# Substitutions in a minibinder against a DUF2383 domain-containing protein

Target, a DUF2383 domain-containing protein from Rhodospirillaceae: MSEALRTALEEALDSEYRAEATFEAAIAAFGPVEPFVGVVEAARRNTDDLLRLFERHGLEPPANRWRGRIPKPADVAEACQTARNAVQDAAECYDRLIDRIEAEDARAVIQRLRDVARAMDLPMLKDCCDRSHHLDSL

Starting binder, 84 residues: SPVTDDMGRRLREQLAGATTVRQLRDVMNDFDDEILQLMAEVKADLEETGDEAKADAQMQDLLQLHWNGTKAWRARLAEVKAAQ

In silico complex, binder last:
Amino acid sequence: MSEALRTALEEALDSEYRAEATFEAAIAAFGPVEPFVGVVEAARRNTDDLLRLFERHGLEPPANRWRGRIPKPADVAEACQTARNAVQDAAECYDRLIDRIEAEDARAVIQRLRDVARAMDLPMLKDCCDRSHHLDSL
Amino acid sequence: SPVTDDMGRRLREQLAGATTVRQLRDVMNDFDDEILQLMAEVKADLEETGDEAKADAQMQDLLQLHWNGTKAWRARLAEVKAAQ
Repeated sequence: MSEALRTALEEALDSEYRAEATFEAAIAAFGPVEPFVGVVEAARRNTDDLLRLFERHGLEPPANRWRGRIPKPADVAEACQTARNAVQDAAECYDRLIDRIEAEDARAVIQRLRDVARAMDLPMLKDCCDRSHHLDSL
Repeated sequence: SPVTDDMGRRLREQLAGATTVRQLRDVMNDFDDEILQLMAEVKADLEETGDEAKADAQMQDLLQLHWNGTKAWRARLAEVKAAQ
């Protein structure tokens, strides 16, 4: 398969690894609470789908360069905002990659990951951000 | 709604029948695809009718369905992983 496919899947996987590490940092700071538990499992599901594409196409996936390297957020409001930013960044990454992918199976996976992130993950994280602001009435 | 109630019931049945992590991921991907399709239908109806209040209520129901399904999926995933 083309060099374009390898590069696109590497960018997608790297973006999901960064999101996963971001959510893990929130959990490390504040415990296994929602929405962070939900979105970290979603990120792990997404990385698994991408790794299956690497295997199907005979490609070697890059290493996870993000695990353990995202700073813990200082408070829950920051945790919500950084998690939201990571999912937004991943969705934007997928949006750019879709036109570069000719393999139909890979394009379908990337499109689903983008659509779920935008339609479902981001609203949940926006709610996290909104609730954390309401709690700032000190 | 009867539609979202039926979807939730079907998801719980499908999760109970799944015995591998791969099967669980496939079940949840199909569930997400169904929700995405319904969201597209809500947007199309909004464009035709202009009824923002109805569209907002329908979108809220679909997001709640997704949230409830995700919680059920995570619970089942933990059971399947413990059995491995």

Binder helices 2 and 3 face a mostly helical site. The target offers a nonpolar patch (V116, A119, M120, P123, M124) and many charged residues, including E34, E41, R45, D48, D49, R52 and R112. All structures and outcomes here come from computation, not experiment.

## N29E

What does a negative charge at binder position 29 do?

Result: Predicted binding is weaker. Glutamate forms a salt bridge with target R112 but loses asparagine's hydrogen bonds to target R45 and D49, and probably repels D49.

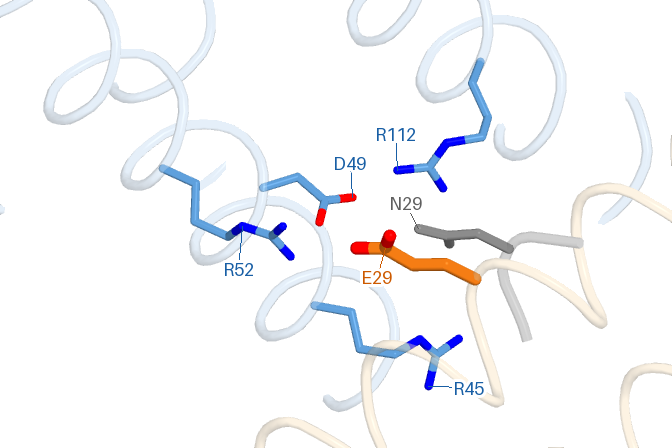
N29E, with the old side chain gray, the new one orange, and target R45, D49 and R112 blue. The close-ups each come from a single predicted structure, whose polar contacts are dashed; some don't hold up in repeat predictions, and the text doesn't count them.

## W67Y and L77P

How does binder helix 3 respond to W67Y with L77P?

Result: The pair is predicted to be harmless. Y67 stays against target M124 and trades E34 for G38, while binder K71 pairs with target E34. Proline usually strains a helix, but no net cost appears here, where it replaces a leucine that only grazes the target.

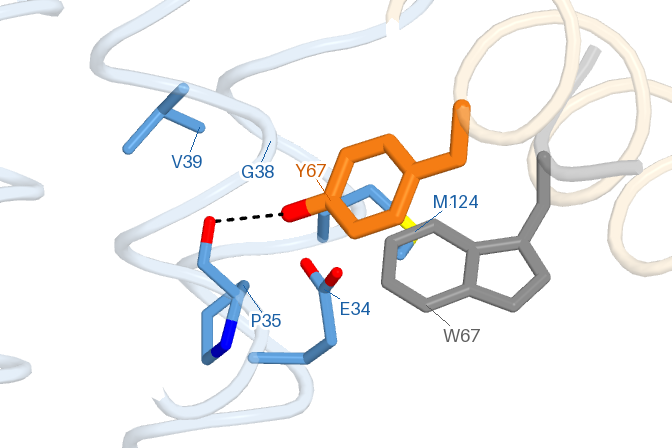
W67Y near target E34, G38 and M124.

## L63W and L77T

What if the binder carries L63W and L77T?

Result: The modelled interaction gets much weaker. L63 rests on target M120 and P123, whereas W63 meets M124 and hydrogen-bonds to the A119 backbone. T77 makes no lasting contact. The bulky ring may disturb the fit, though neither substitution is tested alone.

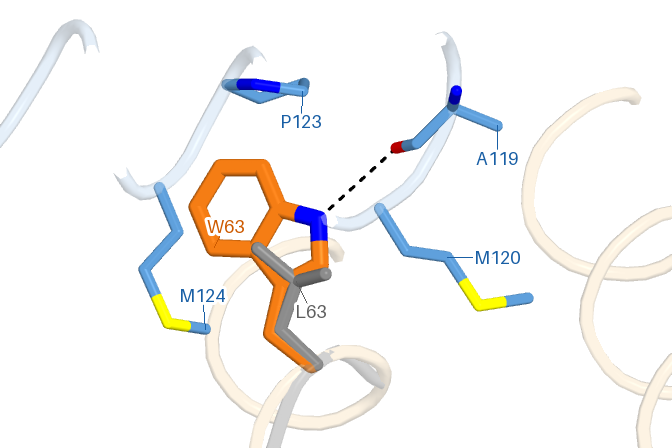
L63W near target A119, M120, P123 and M124, with the old binder overlaid on the new pose.

## L36Y

Can tyrosine stand in for binder L36?

Result: This mutant scores far below the start. Leucine lies against target D115 and M120. Tyrosine may be too large for that space, but the mutant cannot be placed reliably, so its contacts are unknown.

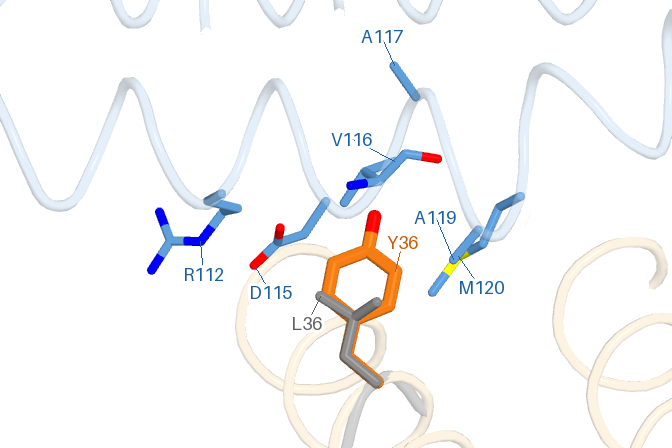
L36Y overlaid on the earlier pose, near target D115, V116 and M120.

## L36Y and R74W

What happens when R74W joins L36Y in the binder?

Result: Predicted binding is again much weaker than at the start. Tryptophan cannot make R74's salt bridge with target E34, but the pose is uncertain, and L36Y alone suffices for a large drop.

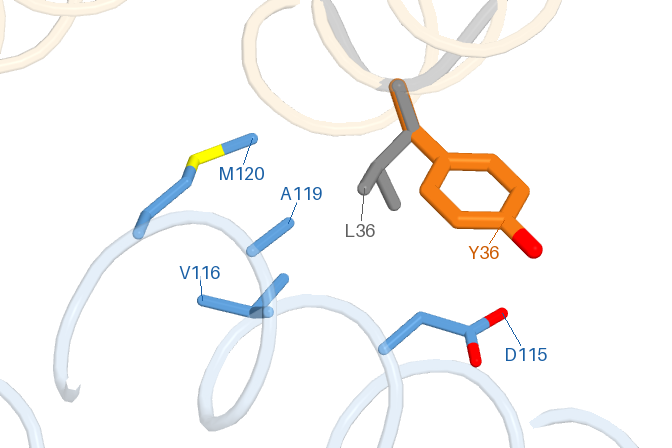
L36Y from this pair, overlaid on the earlier pose beside target D115 and M120.

## W67Y

What does the binder substitution W67Y do alone?

Result: The modelled interaction holds steady. Tyrosine gives up tryptophan's contact with target M124 but stays against E34 and adds a hydrogen bond to it, perhaps an even trade.

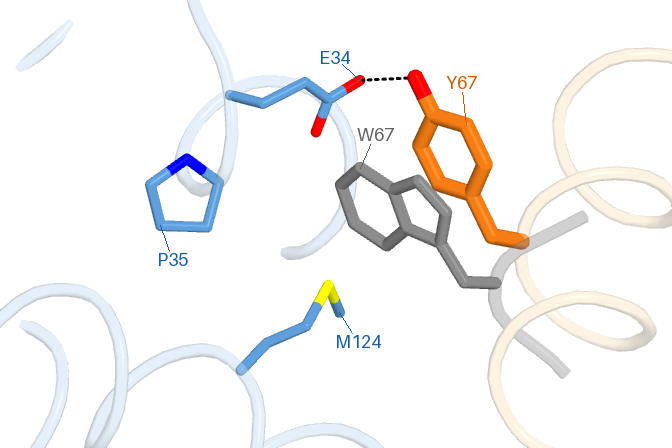
W67Y beside target E34, P35 and M124.

## L36Y and L77A

How does the binder fare with L36Y and L77A?

Result: It scores far below the start. No dependable pose emerges. L77 hardly reaches the target to begin with, so the likely cause is Y36, shared by three strongly disfavored mutants.

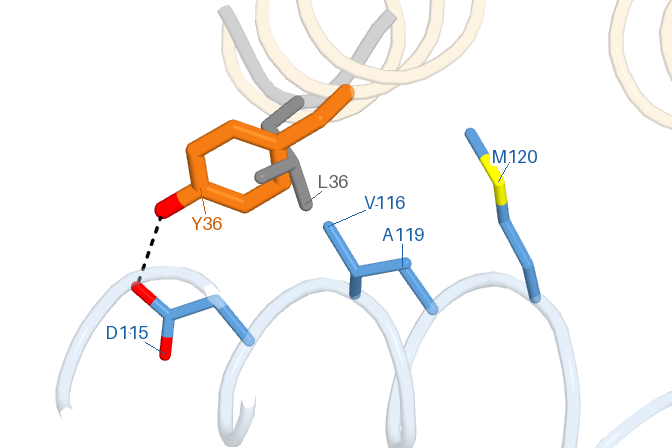
L36Y with target D115, V116, A119 and M120.

## R22M and H66A

What follows from the binder substitutions R22M and H66A?

Result: Predicted binding is about the same. M22 lies against target R52 without arginine's like charge, and A66 still touches target M120, suggesting that the histidine ring is dispensable.

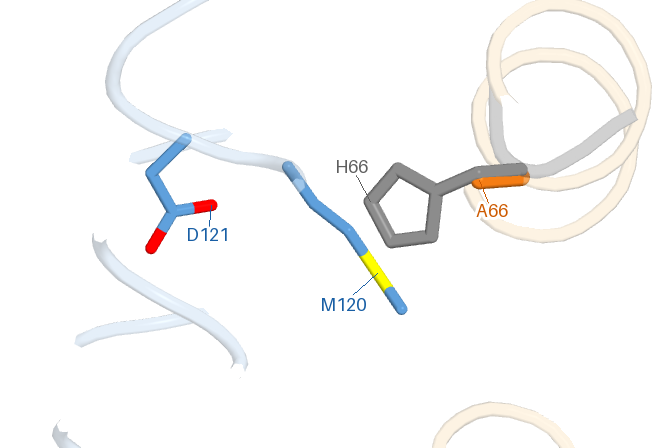
H66A near target M120 and D121.

## D32L

What if leucine replaces binder D32?

Result: The modelled interaction gets stronger, making this the best design so far. Leucine gives up a salt bridge with target R45, keeps contact with V116 and adds M120. Covering this nonpolar surface seems worth more than the ion pair, perhaps because partly burying a charge is costly.

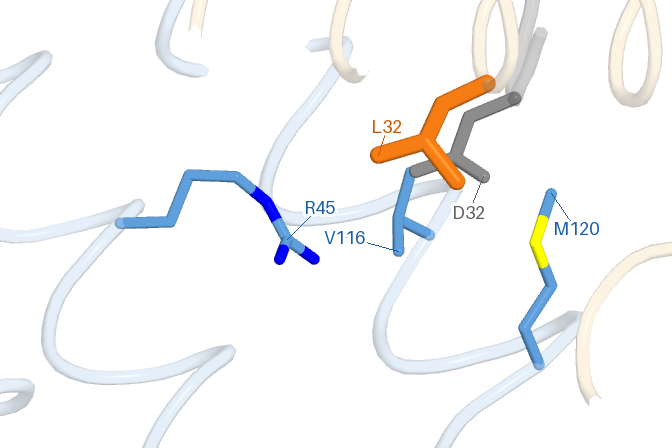
D32L among target R45, V116 and M120.

## R22K

With L32 carried forward, does R22K in the binder matter?

Result: It is predicted to be harmful. Lysine keeps a positive charge near target R52 and also rests against it. These contacts do not clearly explain the loss.

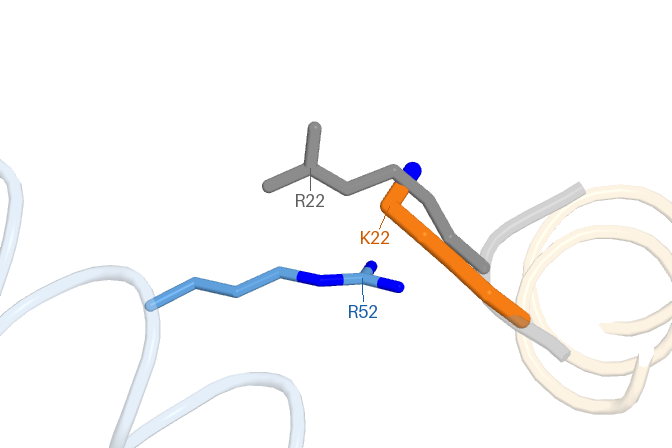
R22K beside target R52.

## N29G and L63A

What do N29G and L63A do to the D32L binder?

Result: Predicted binding is much weaker. Glycine loses N29's hydrogen bonds to target D49 and R112 and may loosen the helix. Position 63 only brushes the target before and after, so N29G seems the likelier cause, though it is not isolated.

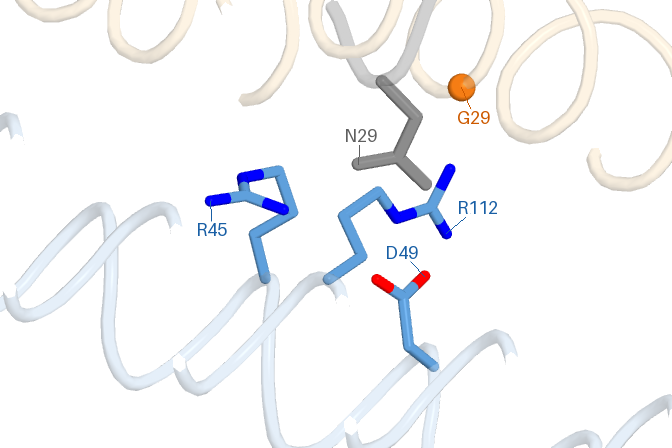
N29G facing target R45, D49 and R112.

## R25Y

How does tyrosine compare with binder R25?

Result: The mutant scores far above the D32L binder and becomes the best design so far. Tyrosine keeps the contacts with target R45 and D48 and adds R44. Removing a positive charge beside two target arginines plausibly helps. Binder N29 also gains a hydrogen bond to target R45, and binder K81 a salt bridge with target E41.

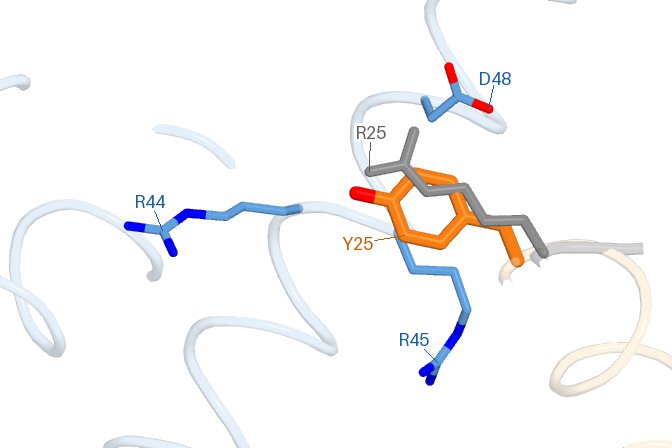
R25Y against target R44, R45 and D48.

## R22W

In the binder carrying Y25 and L32, what does R22W do?

Result: The modelled interaction gets weaker. Here R22 forms a salt bridge with target D48 and leans on R52. Tryptophan merely skims R52, so the lost contacts may account for the drop.

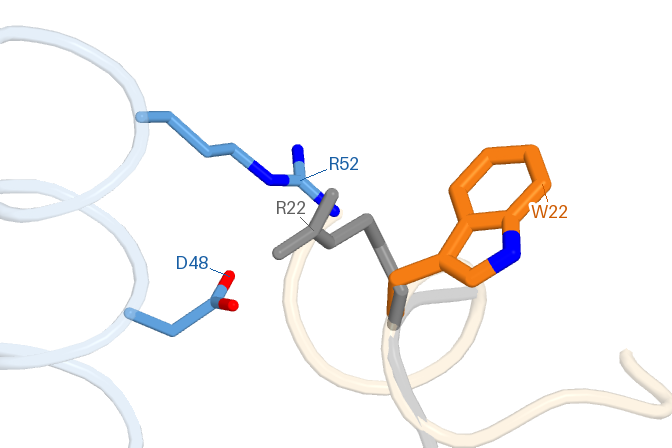
R22W near target D48 and R52.

## M39W and R74Y

What about two new aromatic residues in the binder, from M39W and R74Y?

Result: Together they are predicted to be very harmful. W39 touches target A119 and M120 as methionine does, but binder L32 loses contact with M120, possibly through crowding. Y74 stays on target V37 and E41 without the salt bridge to E34, and binder N29 lets go of target R45. The two effects cannot be separated.

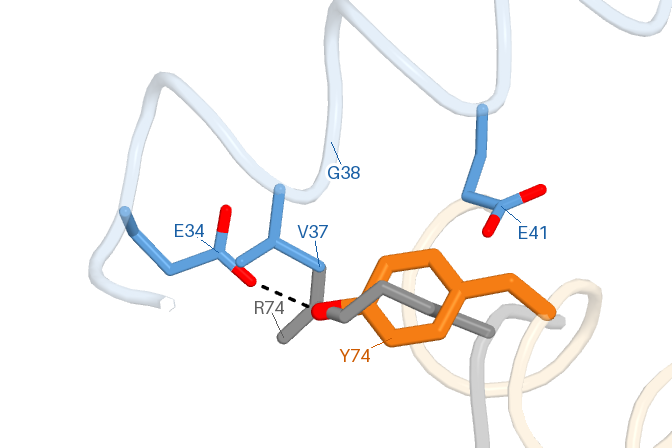
R74Y with target E34, V37, G38 and E41.

## Y25N

What if asparagine replaces binder Y25?

Result: The change is predicted to be harmless but no better, so Y25 stays. Asparagine loses target R44, keeps R45 and hydrogen-bonds to D48. The earlier gain may therefore owe more to removing arginine than to adding a ring.

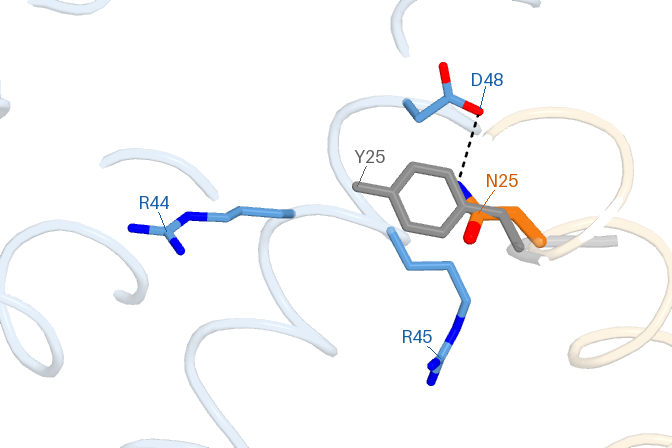
Y25N beside target R44, R45 and D48.

## R74V and K81R

How do R74V and K81R affect the binder?

Result: Predicted binding is stronger, and both are kept. Valine loses the salt bridge with target E34 but still covers V37 and E41. R81, like lysine, pairs with target E41 near R44. Binder H66 and W73 gain contacts with target M124 and A42, respectively. The helix may sit more snugly, though neither substitution can be credited alone.

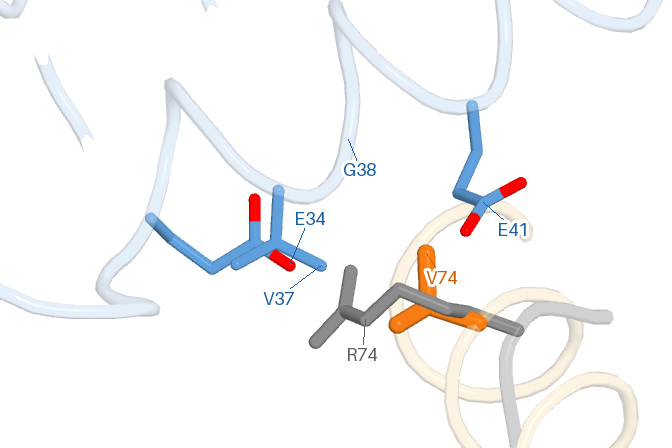
R74V near target E34, V37, G38 and E41.

## The final design and what this target wants

The best design overall carries R25Y, D32L, R74V and K81R. It scores far above the start, and its interface is predicted with confidence.

Final binder: SPVTDDMGRRLREQLAGATTVRQLYDVMNDFLDEILQLMAEVKADLEETGDEAKADAQMQDLLQLHWNGTKAWVARLAEVRAAQ

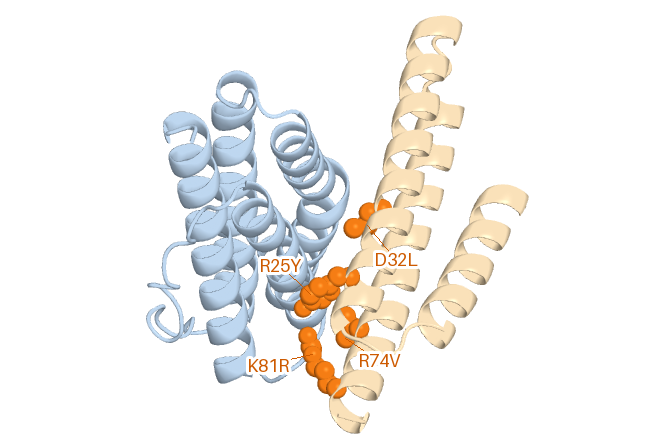
The final complex, with the target pale blue, the binder pale orange and side chains that differ from the start as orange spheres.

The predictions favor nonpolar binder residues around target V116 and M120, notably leucine at 32 and 36, alongside I35 and M39. Near target R45, they favor uncharged side chains with polar groups: tyrosine or asparagine at binder position 25, and asparagine at 29. Binder D26 and D33 pair with target R52 and R112, though neither is varied. Near target V37 and E41, binder V74 and R81 are favored together, while binder position 67 accepts tryptophan or tyrosine.

The predictions disfavor tyrosine at binder position 36, glutamate at 29, and lysine or tryptophan at 22. They also argue against L63W with L77T, N29G with L63A, and M39W with R74Y, each tested only as a pair.